User: What is the target, and where does the binder sit?

Target: MLSIVPSKDIETIAIEVEGRASKADIEKLDHVIRDKVSEKGHFNMYAIIYKVEDSTLFDAADSAVIDRHSWSQARKFAVISERDWTSAASGWQGFADGLETRHFNLDEMNDAWEWMQE

Starting minibinder: QDRVVLVSASADEFYERYKKKIDKNPNAKKIFEEMKEAGAKFFYVADDDDDGFFGFLLRFQYLLYKFSLN

Reply: It is a STAS/SEC14 domain-containing protein from Planococcus, possibly a single domain of it. The site includes an exposed strand around Ile66 and a hydrophobic surface around Phe77, Val79, Trp85 and Trp92. All structures and binding outcomes here come from computation, not measurement.

Edited residues are the binder's, and the partners they touch are the target's. Each variant is compared with the parent sequence, the best design so far.

User: What does Val4→Trp/Gly55→Tyr do?

Reply: Val4 pairs backbones with Ile66 and touches Arg68; Gly55 grazes Phe95 and Asp97. The variant is predicted to bind much more weakly, with no reliable pose. Either large ring may be hard to accommodate.

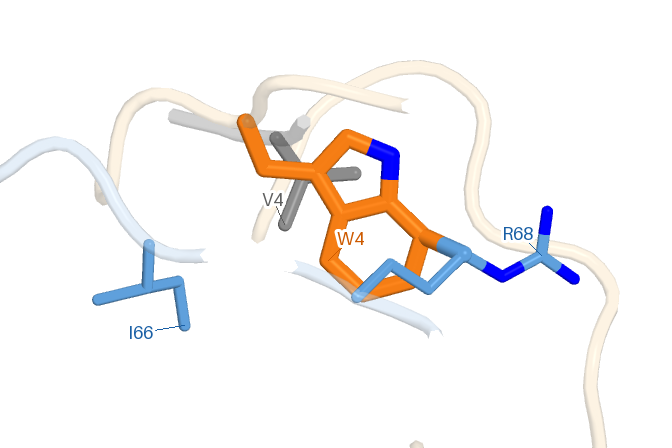
Val4→Trp beside Ile66 and Arg68, with the old side chain gray, the new one orange and target residues blue. Each close-up shows one of several predicted models, with close polar atoms joined by dashes; a bond that most other predictions lack is treated as absent in the text.

User: And Leu63→Ile/Phe67→Gln?

Reply: Leu63 contacts Phe77, Val79, Trp85 and Trp92; Phe67 contacts Ile49, Val79, Ser81 and Trp85. Predicted affinity is higher, making this the parent sequence. Ile63 keeps Val79 and Trp85, while Gln67 hydrogen-bonds to Ser81 and the backbones of Arg83 and Val52. An amide may suit this partly polar spot, though neither edit is isolated.

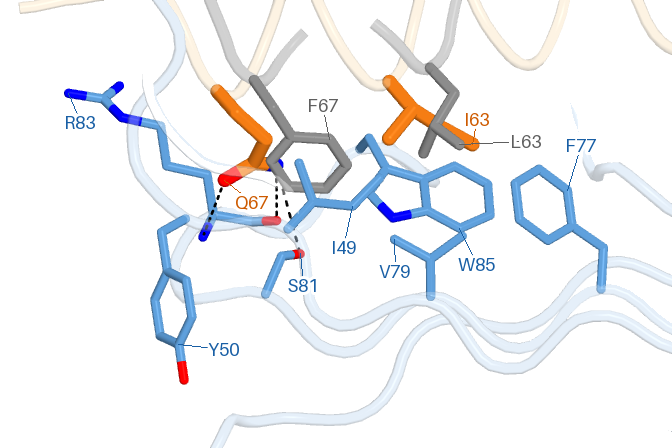
Leu63→Ile/Phe67→Gln near Val79, Ser81, Arg83 and Trp85.

User: How about Asp2→Ser/Lys41→Tyr?

Reply: Asp2 forms a salt bridge with Arg68, and Lys41 with Asp54. Predicted binding is essentially unchanged, so neither edit stays. Both bridges go, but backbone hydrogen bonds persist and Ser2 gains a hydrogen bond to Asp67, perhaps compensating.

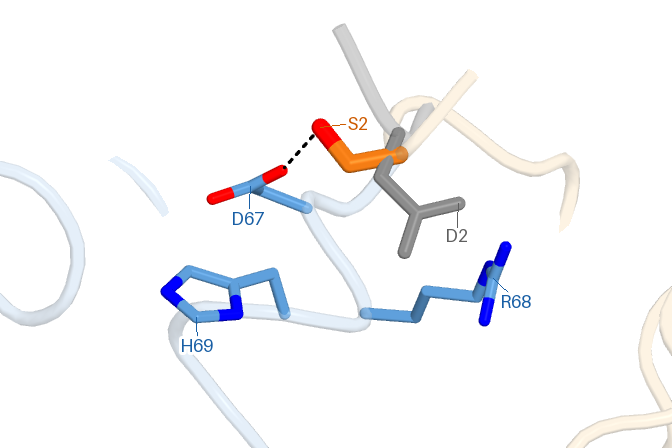
Asp2→Ser beside Asp67, Arg68 and His69.

User: What about Arg3→Leu/Leu64→Ile?

Reply: Arg3 touches Val65 and Asp67, near the like-charged Arg34; Leu64 touches Val52, Ser55 and Leu57. Predicted affinity is similar, and the parent sequence stands. Leu3 keeps both contacts without the repulsion, while Ile64 loses Val52, so small effects may cancel.

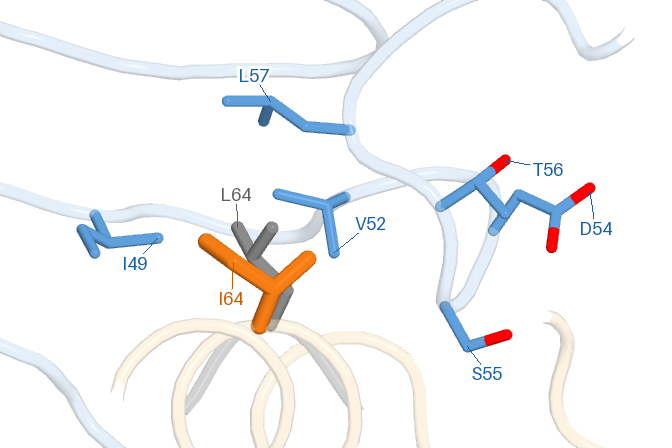
Leu64→Ile near Val52, Ser55 and Leu57.

User: And Arg59→Leu/Leu64→Phe?

Reply: Arg59 lies against Trp92, forms a salt bridge with Asp97 and hydrogen-bonds to Leu99 and Thr101; Leu64 sits by Val52 and Leu57. The pair is computed to be neutral and is not kept. Leu59 touches Trp85 and Trp92, and Phe64 also reaches Val17 and Ile49. Hydrophobic contact may offset the lost polar bonds.

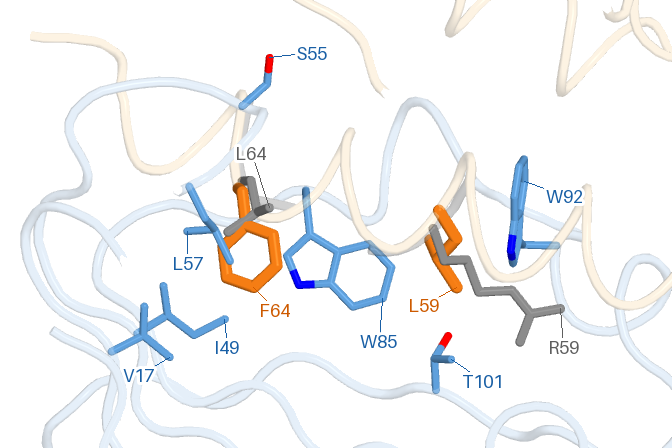
Arg59→Leu/Leu64→Phe near Val17, Ile49, Trp85 and Trp92.

User: What happens with Gly55→Leu/Leu58→Arg?

Reply: Gly55 skims Phe95 and Asp97, and Leu58 rests against Phe95. This is predicted to impair binding severely, leaving no dependable pose. Charging a hydrophobic contact at 58 is a possible cause.

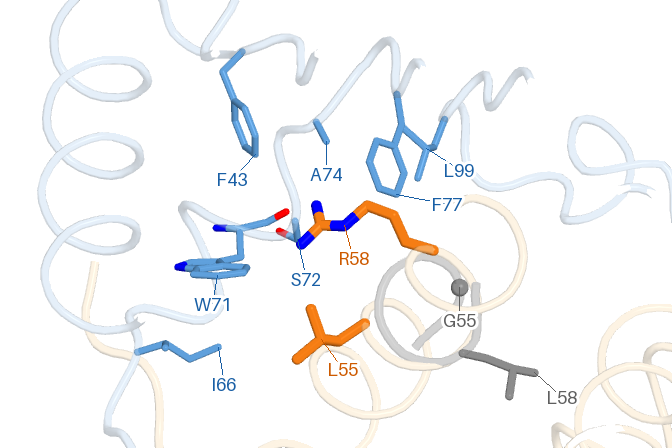
Gly55→Leu/Leu58→Arg overlaid on the earlier pose, near Trp71, Phe77 and Leu99.

User: How does Leu6→Lys/Phe53→Tyr fare?

Reply: Leu6 touches Phe58 and Ile66; Phe53 nestles against Ile66, Arg68 and Trp71. Predicted affinity is far lower, and the pose is uncertain. Both edits add polar groups around the target's Ile66, where shedding water could be costly.

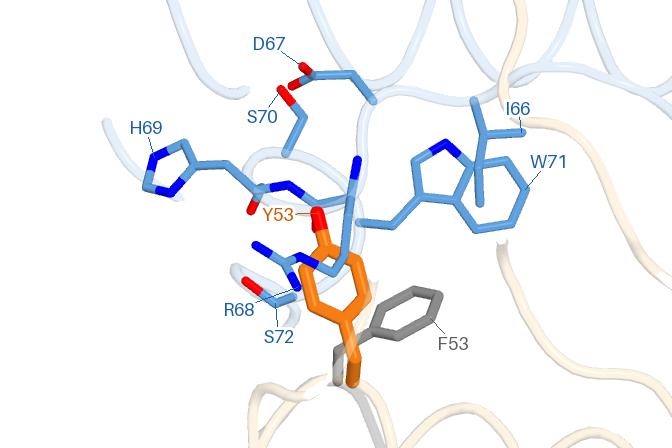
Phe53→Tyr overlaid on the earlier pose, near Ile66, Arg68 and Trp71.

User: And Arg3→Ala/Glu34→Gln/Lys41→Glu?

Reply: Arg3 touches Val65 and Asp67, Glu34 has no lasting partner, and Lys41 pairs with Asp54. The variant is predicted to bind worse. Ala3 makes only faint contact, and Glu41 keeps just the backbone bond to Ser55. Lost packing or a negative charge near Asp54 could be responsible.

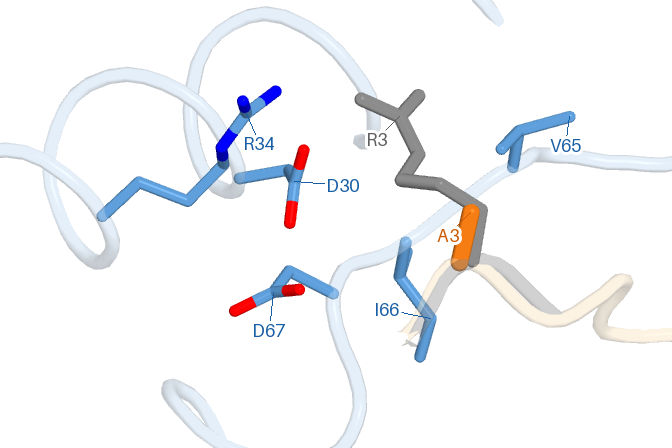
Arg3→Ala beside Val65, Ile66 and Asp67.

User: What about Asp2→Ser/Phe43→Ala?

Reply: Asp2 has its Arg68 salt bridge, and Phe43 leans on Thr56. This variant is predicted to bind more tightly and becomes the parent sequence. Ser2 again bonds to Asp67, while Ala43 hardly reaches Thr56. The earlier Ser2 variant was neutral, so trimming position 43 may help, but Tyr41 could have masked a benefit then.

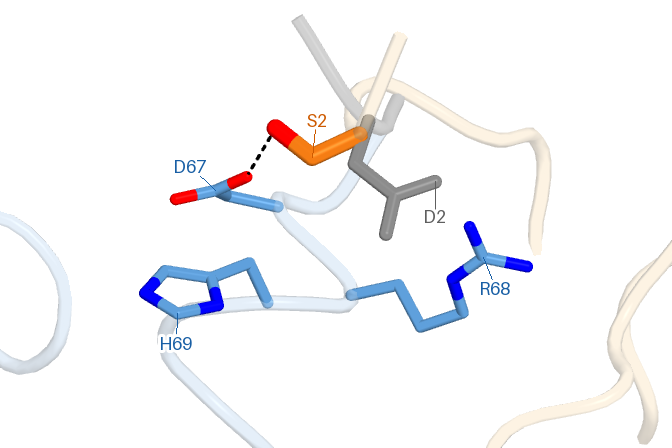
Asp2→Ser next to Asp67, Arg68 and His69.

User: And Ser2→Val/Phe53→Tyr?

Reply: Ser2 bonds to Asp67, and Phe53 contacts Ile66, Arg68 and Trp71. The pair is computed to be strongly unfavorable. Val2 loses the Asp67 bond, and Tyr53 merely brushes Arg68. Both Tyr53 variants fare poorly, suggesting that the hydroxyl fits badly.

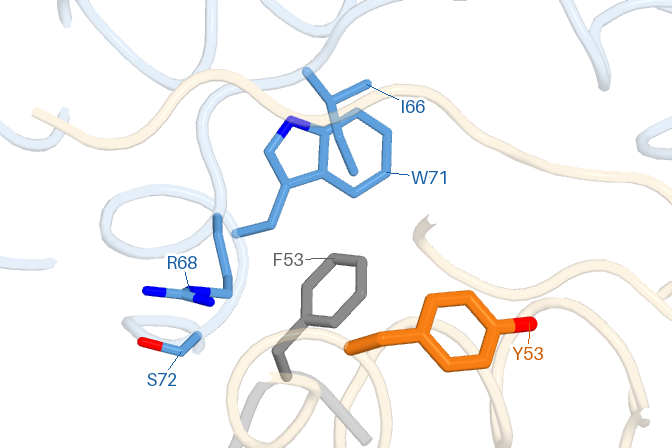
Phe53→Tyr near Ile66, Arg68 and Trp71.

User: What does Phe53→Leu/Ile63→Arg do?

Reply: Phe53 sits against Ile66 and Trp71, and Ile63 against Val79, Trp85 and Trp92. Predicted affinity falls sharply, and no convincing pose emerges. Arginine would probably bury a charge, and leucine may not replace the ring.

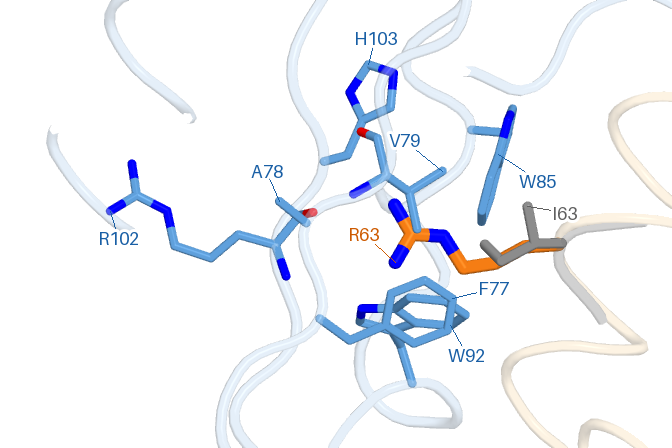
Ile63→Arg overlaid on the earlier pose, near Val79, Trp85 and Trp92.

User: How about Met35→Phe/Asp49→Arg?

Reply: Met35 only grazes Ser55, and Asp49 only grazes Arg68. The variant is predicted to bind far worse, without a trustworthy pose. Such slight contacts don't explain the result.

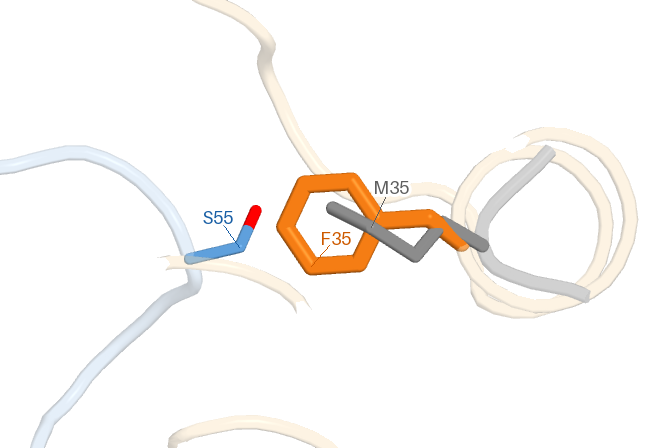
Met35→Phe overlaid on the earlier pose, near Ser55.

User: And Lys41→Phe/Phe54→His?

Reply: Lys41 touches Asp54 and bonds to Ser55 through its backbone; Phe54 brushes Phe95. Predicted affinity is much lower, with the pose unresolved. Since tyrosine was tolerated at 41, His54 may be disturbing the binder's own packing.

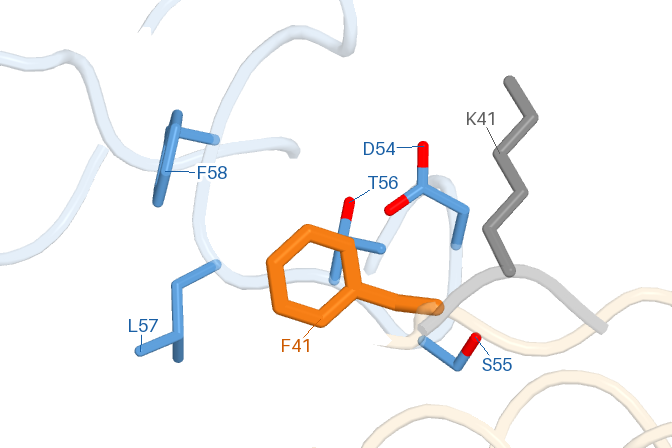
Lys41→Phe overlaid on the earlier pose, near Asp54, Ser55 and Thr56.

User: What about Lys30→Thr/Leu64→Arg/Lys66→Leu?

Reply: Lys30 scarcely reaches Ser90, Leu64 contacts Ile49, Val52, Ser55 and Leu57, and Lys66 lies on Trp85. These edits are predicted to impair binding greatly, and no pose is credible. Arg64 is the likeliest cause, as it brings charge to a pocket that accepted isoleucine and phenylalanine.

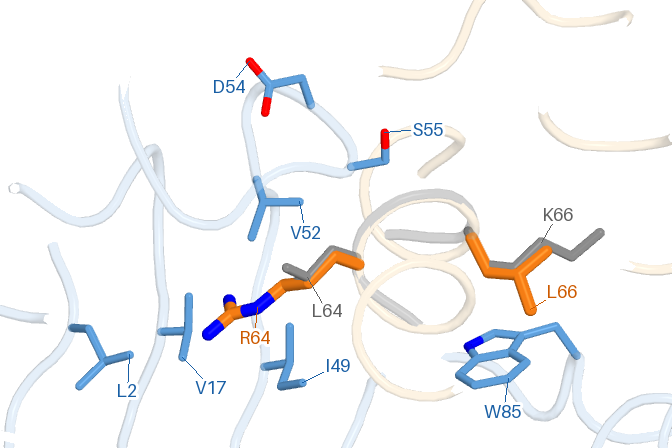
Leu64→Arg/Lys66→Leu overlaid on the earlier pose, near Ile49, Val52 and Trp85.

User: And Gly52→Lys/Gly55→Leu/Lys66→Ile?

Reply: Both glycines lie faintly against Asp97, and Lys66 touches Trp85. The trio is predicted to improve binding, giving a new parent sequence. Lys52 hydrogen-bonds to the Ser72 backbone, it and Leu55 contact Asp97, and Ile66 meets Arg83 and Trp85. Added contact and a steadier helix without the glycines may both contribute. Leu55 being tolerated here points to Arg58 as the earlier problem.

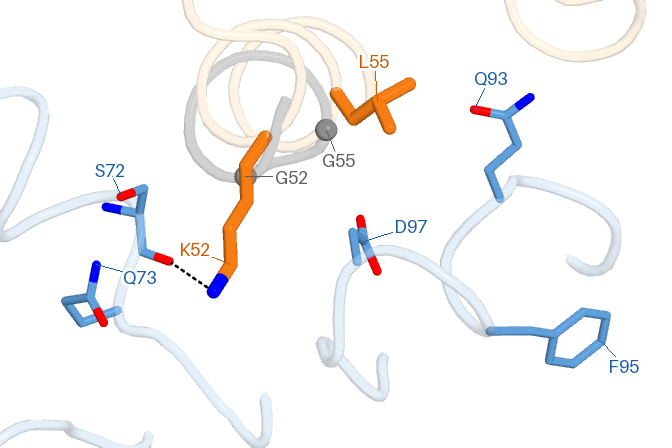
Gly52→Lys/Gly55→Leu near Ser72, Phe95 and Asp97.

User: How does Ile31→Met/Arg59→Leu fare?

Reply: Both old residues touch Trp92, and Arg59 also bonds to Asp97, Leu99 and Thr101. Predicted binding stays about level, so the edits are dropped. Met31 adds Ala89, and Leu59 touches Phe77, Trp85, Trp92 and Thr101, apparently trading polar bonds for hydrophobic contact again.

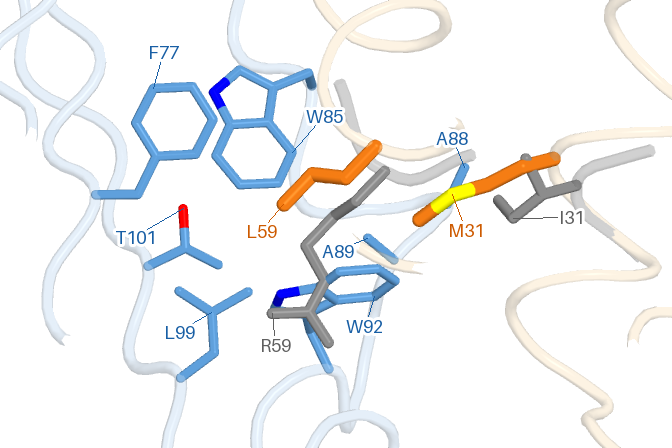
Ile31→Met/Arg59→Leu near Phe77, Trp85, Ala89 and Trp92.

User: Which design is best overall?

Reply: The one carrying Asp2→Ser/Phe43→Ala/Gly52→Lys/Gly55→Leu/Leu63→Ile/Lys66→Ile/Phe67→Gln. It is predicted to bind far more tightly than the start, with a confidently modelled interface.

Final sequence: QSRVVLVSASADEFYERYKKKIDKNPNAKKIFEEMKEAGAKFAYVADDDDDKFFLFLLRFQYILYIQSLN

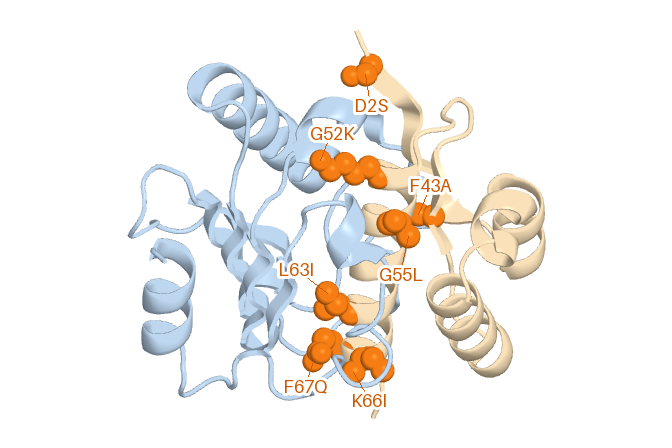
The final complex, with the target pale blue, the binder pale orange and side chains that differ from the start as orange spheres.

User: So what does this target want from a binder?

Reply: The predictions favor a strand, binder residues 2 to 6, paired with the target's Ala64 to Arg68, plus a helix presenting hydrophobic side chains. On that helix they favor phenylalanine at 53 against Ile66 and Trp71, an aliphatic residue at 63 against Val79 and Trp85, and a nonpolar one at 64 against Val52 and Leu57. Position 59 accepts arginine or leucine beside Trp92.

Around this core, the favored combinations include hydrogen-bonding Ser2, Lys52 and Gln67, small Ala43, and hydrophobic Leu55 and Ile66. The predictions disfavor variants with positive charge at 6, 58, 63 or 64, a replacement for Phe53, or large rings at both 4 and 55. Because edits always came in groups, each single-position preference remains an inference.